# Fitting a nanobody to Thiamine S protein

This site on Thiamine S protein from Methanoplanus poses a mixed chemical problem. Aromatic and aliphatic side chains lie among polar and charged ones, so a binder must cover greasy surface while accommodating groups that prefer water. All structures here are model-generated, and their effects on binding are predicted rather than measured.

Target sequence: MRCKFTLTKENITKEAEFEEGTPLSDLLFNCGIIPDTVIIELNGRIIPEDEPAEEADYDVVTTASRG

Starting nanobody: QVQLQESGGGLVQAGDSLRLSCAASGRTDSIEIMGWFRQAPGKEREFVAGIYVSDDSAHYADFVKGRFTISRDNVKNTVYLQMNSLKPEDTAVYYCAASTVTIIGGEPEYSLYWGQGTQVTVSS

A model of the two together, with the target as the first chain:
């Protein structure tokens, strides 16, 4: 399965390949993006990063760091 | 190829501290980030903490609330998780993870590596 992450502030797109059931946080980490530094959006909805990934083009919005 | 080896888990009481270690070996020069995930029985794996190799900037899941600190020893390619003020809900298998990137045929290729996991059990 494949999906895309578009970092909307940076205007960068990253692609990920995954097996069904893989959490979005695993794919973000695989792409060099630390989870909890971003908000994931799909079709105008915020998607929790602990949900399984789907074949979709996700928007990824970098948020302010707490650390 | 990268190999990750965790250590430092164990059984402790609520309020105690533990320090987890994860040593990376193999093609470690391609690592971009290292971090920790955890998985409690019957739950999905969740992100705990991560660190960028380039500048050692650290980031944490909200539930950490300043109780955990991630750090890295660049010379040893080892990452640590200092866990303070442990609670029973922190009971889980903790997995070290590393993400690498290499350029093959002019294109970046990303790979994700996991350690075997180390059990942390916090009793009341």
């Amino acid at each position: 399965m494949r999906c895309k992450f578009t970092l909307t502030k940076e205007n960068i797109t990253k692609e990920a390949e995954f097996e069904e059931g893989t959490p979005l946080s695993d794919l973000l980490f695989n792409c060099g993006i630390i989870p909890d530094t971003v908000i994931i959006e799909l079709n105008g909805r915020i998607i929790p990063e602990d949900e399984p990934a789907e074949e979709a083009d996700y928007d990824v919005v970098t948020t302010a760091s707490r650390g | 190829q990268v190999q990750l080896q965790e250590s430092g888990g164990g059984l402790v009481q609520a309020g105690d501290s533990l320090r987890l270690s994860c040593a990376a070996s193999g093609r470690t020069d391609s690592i971009e980030i290292m971090g920790w995930f955890r998985q409690a029985p019957g739950k999905e794996r969740e992100f705990v903490a991560g660190i960028y190799v380039s500048d050692d900037s650290a980031h944490y899941a909200d539930f950490v609330k300043g109780r955990f600190t991630i750090s890295r020893d660049n010379v040893k390619n080892t990452v640590y998780l200092q866990m303070n003020s442990l609670k029973p809900e922190d009971t889980a298998v903790y997995y070290c993870a590393a993400s690498t990137v290499t350029i093959i045929g002019g294109e970046p290729e990303y790979s994700l590596y996991w350690g075997q996991g180390t059990q942390v059990t916090v009793s009341s």

Numbering runs sequentially along each chain, without an antibody scheme. Every substitution is in the nanobody, and each mutant is compared with the parent sequence, the best design so far.

At the start, the nanobody's Ile33, Phe37, Phe47, Tyr52, His59 and Ala97 cover a patch around target Phe29 and Ile34. Its Arg45 forms a salt bridge with target Asp26, while CDR3 reaches target Asn30 and Cys31.

## 1. What happens with histidine in place of Glu109 and proline in place of Leu112?

Predicted binding is greatly improved, and both CDR3 substitutions enter the parent sequence. Leu112 touches target Phe29 and Asn30, with a backbone hydrogen bond to the latter; proline keeps only the packing against Asn30. Position 109 makes no lasting contact either way. Ser99 loses target Phe29, but framework Glu44 gains target Pro23 and Trp114 hydrogen-bonds to target Asn30. Proline may stiffen the loop favorably, though its effect is not isolated.

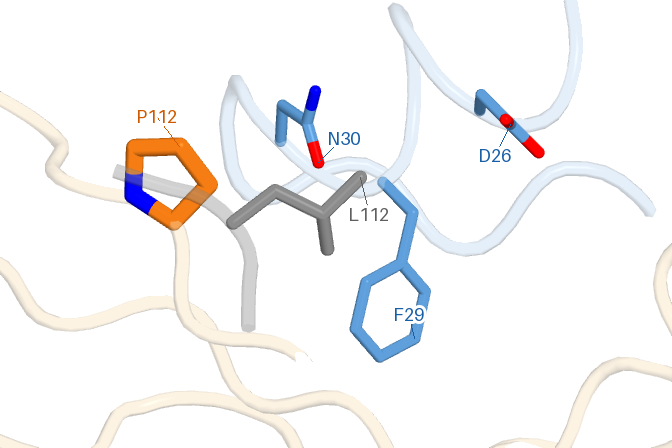
Proline in place of Leu112 near Asp26, Phe29 and Asn30, with the old side chain gray, the new one orange and target residues blue. These views use one predicted model apiece and draw its polar contacts as dashes; the text goes by what most predictions agree on, which may be fewer bonds.

## 2. What about phenylalanine in place of Tyr52 and alanine in place of Asp55?

Predicted binding is essentially unchanged, so the parent stays. The CDR2 ring still rests on target Ile34, but both positions lose touch with target Arg66, and Glu44 leaves target Pro23. Those contacts appear dispensable here.

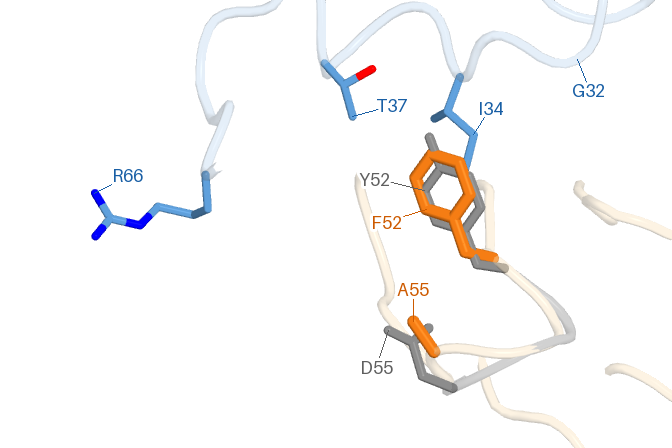
Phenylalanine in place of Tyr52 and alanine in place of Asp55, with target Gly32, Ile34, Thr37 and Arg66.

## 3. How do glutamate in place of Tyr52 and leucine in place of Pro112 fare?

This mutant is predicted to bind much worse and cannot be placed reliably. It exchanges the ring against target Ile34 and Arg66 for a charge and removes the proline beside target Asn30. Either could be responsible.

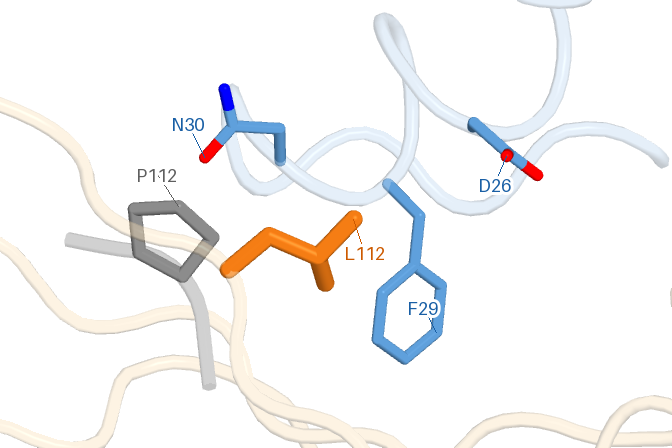
Leucine in place of Pro112, beside target Asp26, Phe29 and Asn30.

## 4. What follows from glycine in place of Ile33 and arginine in place of Asp55?

Predicted binding is sharply reduced, with no dependable binding geometry. In the parent, CDR1 Ile33 packs against the target's Phe29, Gly32, Ile33 and Ile34, and glycine has no side chain to fill that space. Arg55 might also repel target Arg66.

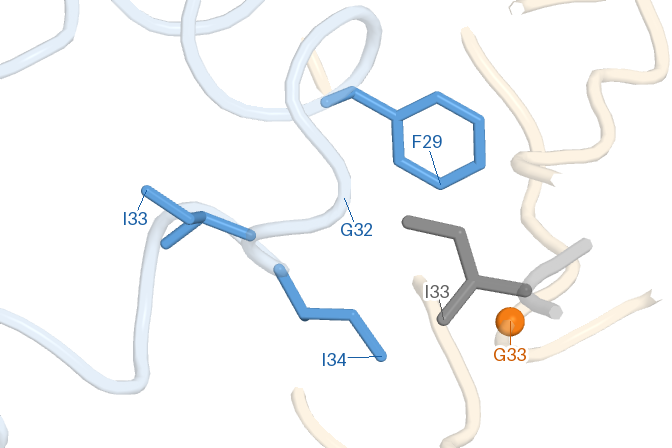
Glycine in place of Ile33, with the target's Phe29, Gly32, Ile33 and Ile34.

## 5. What do lysine in place of Ser57 and aspartate in place of Ser99 do?

They greatly reduce predicted binding and leave the complex uncertain. Ser99 in CDR3 hydrogen-bonds to the backbone of target Asn30 and Gly32, where a carboxylate may be hard to bury. In CDR2, lysine puts positive charge at a position that grazes target Arg66.

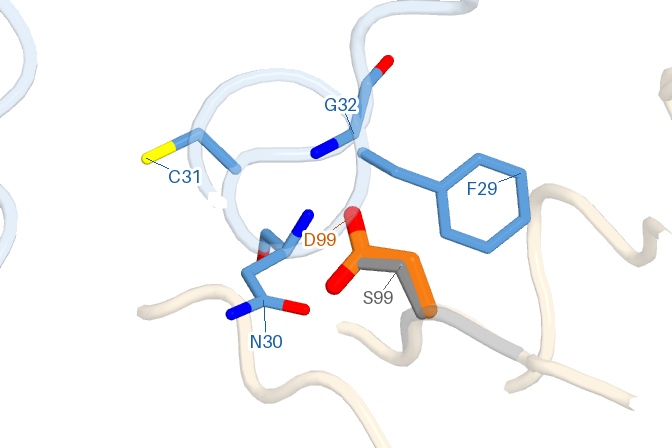
Aspartate in place of Ser99, overlaid on the parent's pose, with target Phe29, Asn30, Cys31 and Gly32.

## 6. What comes of leucine in place of Ile33 and glutamate in place of Tyr52?

The mutant is predicted to bind worse. Leucine keeps isoleucine's partners, and Glu52 retains target Ile34 but not Arg66. Ser99 regains packing and a backbone hydrogen bond at target Phe29, while Glu44 loses target Pro23. These mixed changes do not clearly explain the decline.

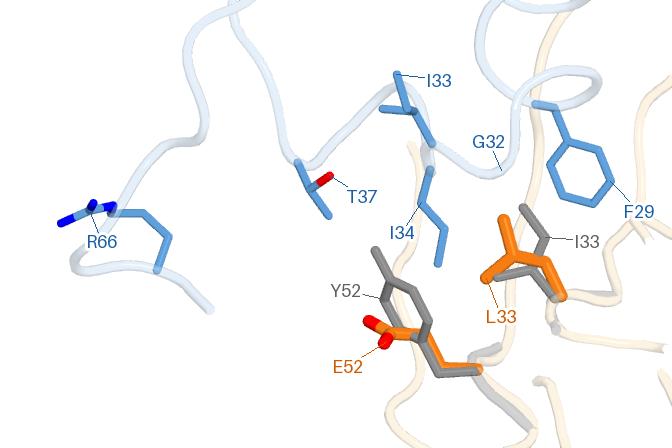
Leucine in place of Ile33 and glutamate in place of Tyr52, with the target's Phe29, Gly32, Ile33, Ile34, Thr37 and Arg66.

## 7. What about glycine in place of Ala98 and lysine in place of Tyr110?

Predicted binding falls steeply, and no trustworthy pose emerges. The parent's Tyr110 lies against target Lys14, Cys31 and Gly32, so lysine could bring like charges together. Ala98 only brushes target Phe29, but glycine may loosen the base of CDR3.

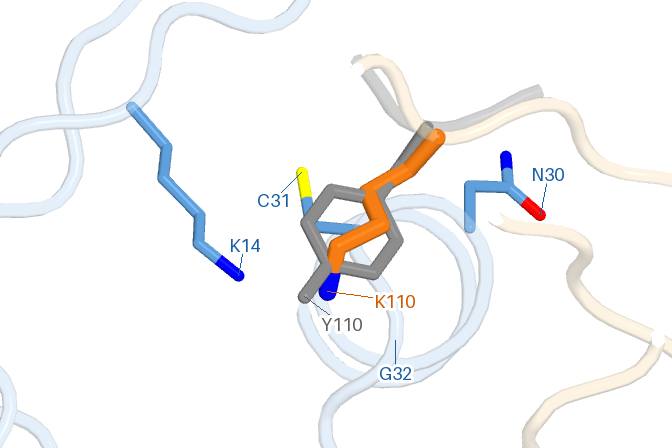
Lysine in place of Tyr110, with target Lys14, Asn30, Cys31 and Gly32.

## 8. How do lysine in place of Gly35 and valine in place of Tyr52 fare?

Much worse binding is predicted, without a reliable arrangement of the chains. Gly35 in CDR1 sits just within reach of target Phe29, probably leaving little room for lysine. Valine also offers target Ile34 less surface than tyrosine does.

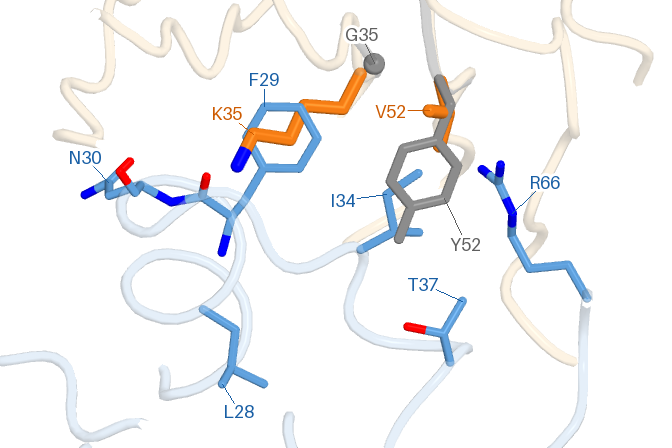
Lysine in place of Gly35 and valine in place of Tyr52, overlaid on the parent's pose, with target Leu28, Phe29, Asn30, Ile34, Thr37 and Arg66.

## 9. What happens with glutamate in place of Tyr52 and valine in place of Ser99?

Predicted binding is improved, and this mutant becomes the parent. Valine trades serine's hydrogen bonds to the target backbone for packing against target Phe29 and Asn30. Glu52 loses target Arg66 and only skims Ile34. Since Glu52 also appears in two poorer mutants, added nonpolar contact at 99 is the likelier explanation, though neither substitution is tested alone.

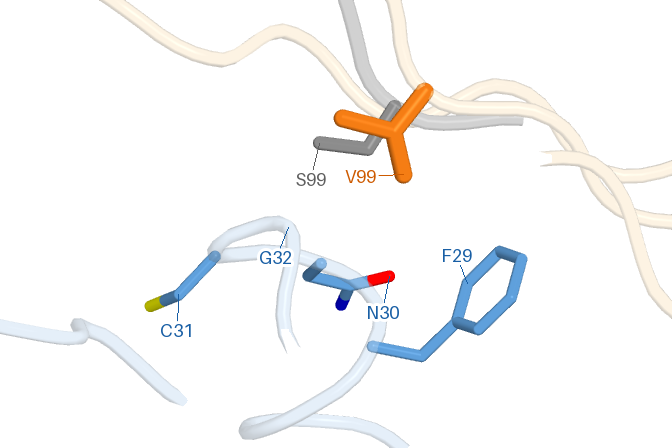
Valine in place of Ser99, with target Phe29, Asn30, Cys31 and Gly32.

## 10. What follows from aspartate in place of Gly35 and arginine in place of Ile51?

The mutant is predicted to bind far worse, and its placement is uncertain. Gly35 and CDR2 Ile51 lightly touch target Phe29 and Ile34, respectively. Charges beside this greasy patch may be costly to strip of water.

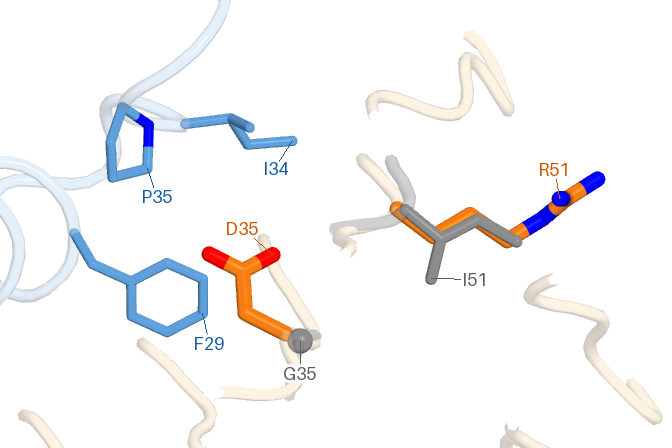
Aspartate in place of Gly35 and arginine in place of Ile51, overlaid on the parent's pose, with target Phe29, Ile34 and Pro35.

## 11. What do valine in place of Ile51 and arginine in place of Pro112 do?

Predicted binding is greatly reduced, with no convincing complex. Valine trims a side chain that only grazes target Ile34. Arginine removes proline's backbone restraint beside target Asn30, plausibly the larger disturbance.

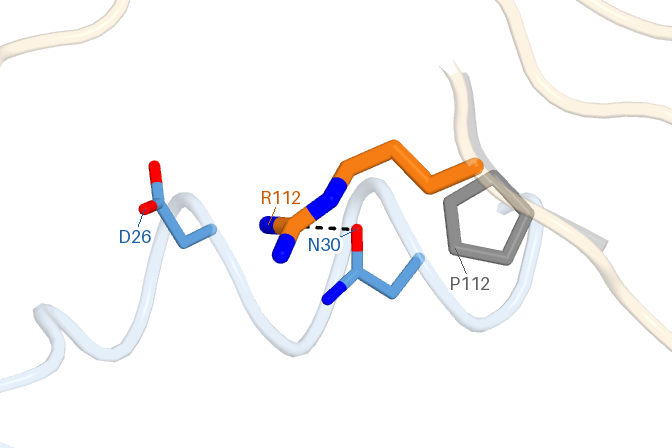
Arginine in place of Pro112, with target Asp26 and Asn30.

## 12. What comes of phenylalanine in place of Gly50 and lysine in place of His59?

These CDR2 substitutions sharply reduce predicted binding and give no dependable pose. A ring at 50 may crowd target Ile34, which glycine already brushes. Lysine may be a poor substitute for histidine's flat face against target Ile34 and Thr37.

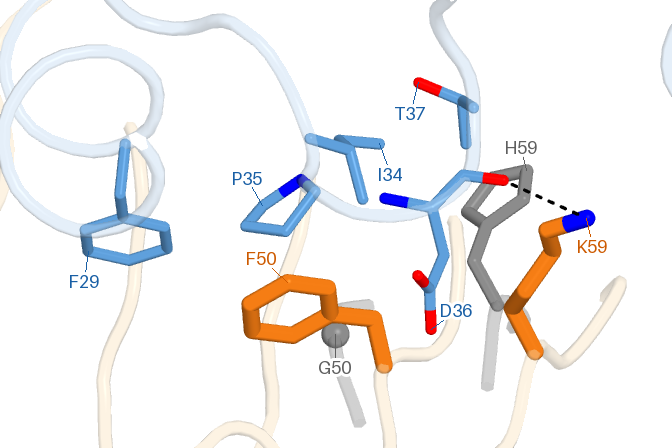
Phenylalanine in place of Gly50 and lysine in place of His59, with target Phe29, Ile34, Pro35, Asp36 and Thr37.

## 13. How do asparagine in place of His59 and lysine in place of Tyr110 fare?

Worse binding is predicted. Asn59 preserves the contacts with target Ile34 and Thr37. Lys110 gives up tyrosine's packing on target Cys31 and Gly32 and sits near target Lys14. Repulsion would fit both Lys110 mutants, although each carries another substitution.

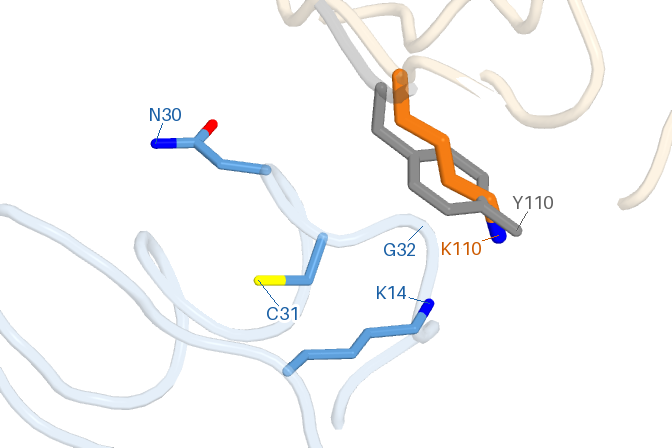
Lysine in place of Tyr110, beside target Lys14, Asn30, Cys31 and Gly32.

## 14. What about phenylalanine in place of Ile33 and tryptophan in place of Ala97?

Predicted binding drops heavily, and the nanobody cannot be positioned with confidence. Ile33 and CDR3 Ala97 both already pack against target Phe29, so two large rings probably overfill the space.

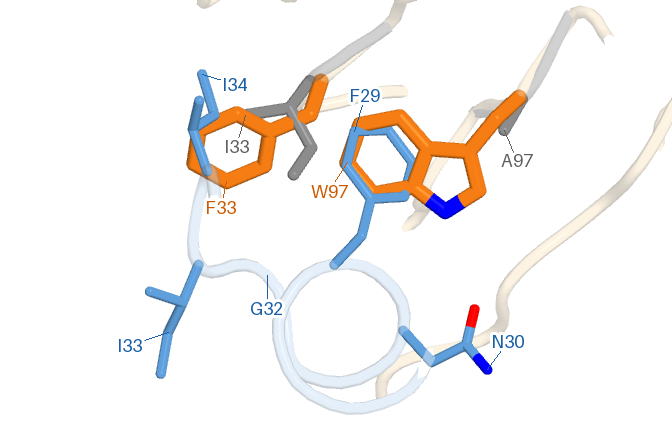
Phenylalanine in place of Ile33 and tryptophan in place of Ala97, overlaid on the parent's pose, with the target's Phe29, Asn30, Gly32, Ile33 and Ile34.

## 15. What happens with valine in place of Ile51 and asparagine in place of Pro112?

This mutant is predicted to bind much worse. Val51 still grazes target Ile34 and Asn112 still meets target Asn30, so contacts do not explain it. Every mutant that removes Pro112 fares badly, suggesting that loop shape matters, but Val51 may share the blame.

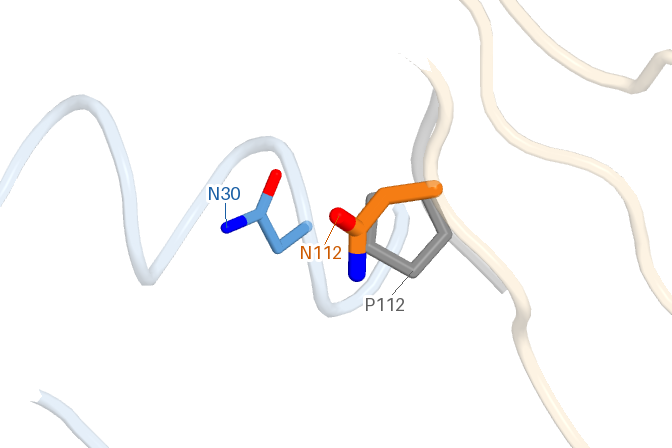
Asparagine in place of Pro112, beside target Asn30.

## 16. What do serine in place of Gly50 and phenylalanine in place of Ile51 do?

Predicted binding is reduced. Ser50 lightly touches target Phe29 as well as Ile34, while Phe51 has no lasting target contact. Glu52 gains packing on target Ile34 but framework Phe47 loses it, perhaps a poor exchange for a hydrophobic residue.

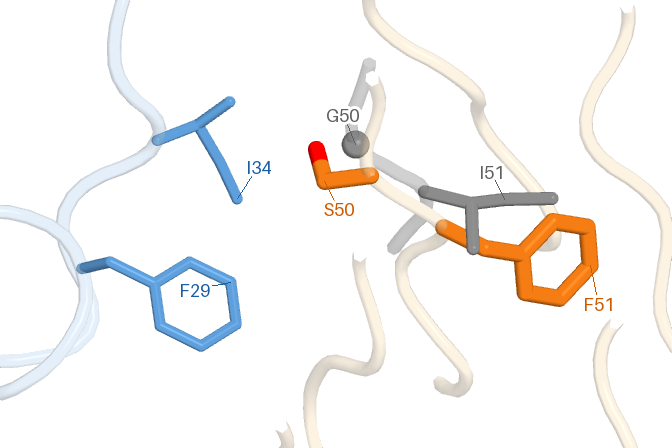
Serine in place of Gly50 and phenylalanine in place of Ile51, with target Phe29 and Ile34.

## 17. What follows from serine in place of Glu32 and aspartate in place of Tyr110?

The mutant is predicted to bind better and becomes the parent. Asp110 forms a salt bridge with target Lys14 and keeps tyrosine's contact with Cys31, while Val99 picks up target Gly32. Position 32 in CDR1 has no persistent contact before or after. Charge pairing is the likely benefit, consistent with the Lys110 mutants, though Ser32 could contribute indirectly.

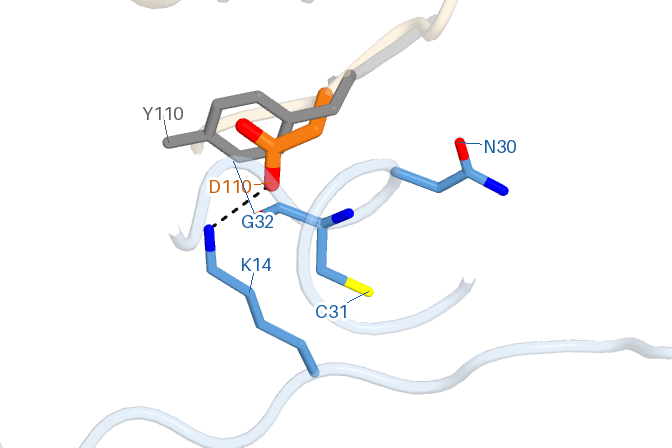
Aspartate in place of Tyr110, with target Lys14, Asn30, Cys31 and Gly32.

## 18. What comes of tyrosine in place of Ile104 and lysine in place of Glu107?

Predicted binding is about the same, and the parent is kept. Neither CDR3 position steadily engages the target in either design, which probably explains why even a charge reversal matters little.

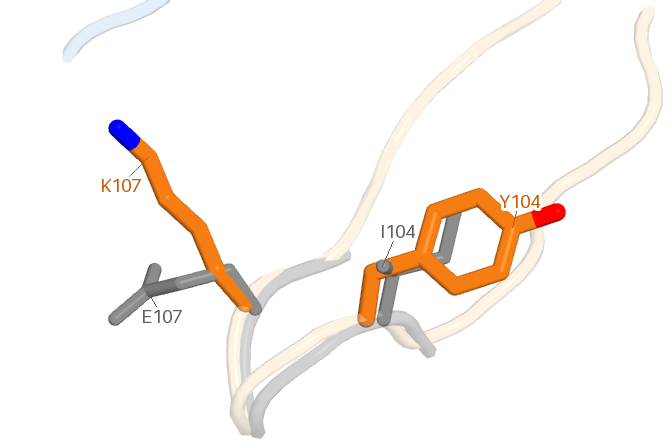
Tyrosine in place of Ile104 and lysine in place of Glu107, with no target residue close enough to draw.

## 19. How do valine in place of Ile33 and isoleucine in place of Gly35 fare?

They greatly reduce predicted binding, leaving no reliable pose. Valine shortens the side chain against target Phe29, Gly32 and Ile34, while isoleucine adds bulk beside Phe29. Charged and nonpolar replacements for Gly35 all accompany large losses, which suggests a lack of room.

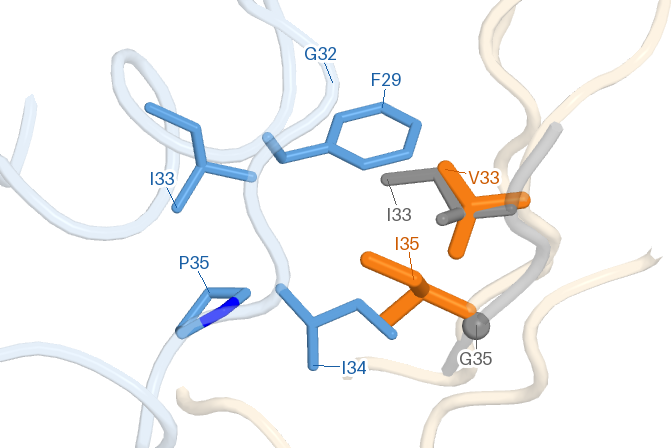
Valine in place of Ile33 and isoleucine in place of Gly35, with the target's Phe29, Gly32, Ile33, Ile34 and Pro35.

## What this target wants

Mutant 17 is the best overall, with a confidently modelled interface and much better predicted binding than the start. It carries Ser32, Glu52, Val99, His109, Asp110 and Pro112.

Final nanobody: QVQLQESGGGLVQAGDSLRLSCAASGRTDSISIMGWFRQAPGKEREFVAGIEVSDDSAHYADFVKGRFTISRDNVKNTVYLQMNSLKPEDTAVYYCAAVTVTIIGGEPHDSPYWGQGTQVTVSS

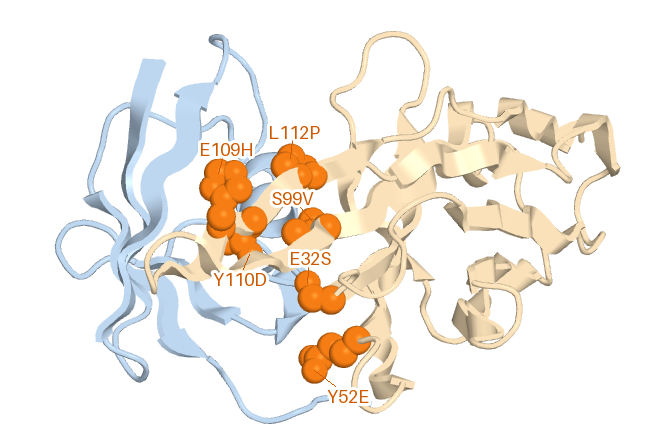
The whole final complex, with the target pale blue, the nanobody pale orange and side chains that differ from the start as orange spheres.

The predictions favor closely fitted nonpolar cover for target Phe29 and Ile34, supplied by the nanobody's Ile33, Phe37, Phe47, Ala97 and Val99, with His59 alongside. Beside target Asn30, they favor Pro112 and a hydrogen bond from Trp114.

Around that core, the favored design pairs opposite charges: Arg45 with target Asp26, and Asp110 with target Lys14. Its Asp62 remains near the like charge of target Asp36, an untested mismatch. Positions 52, 104 and 107 appear more forgiving.

Because substitutions come in pairs, the cautions are inferences. The predictions argue against reshaping Ile33, changing Ile51, adding bulk at 35, 50 or 97, burying charge beside the hydrophobic patch, removing Pro112, or facing target Lys14 with another positive charge.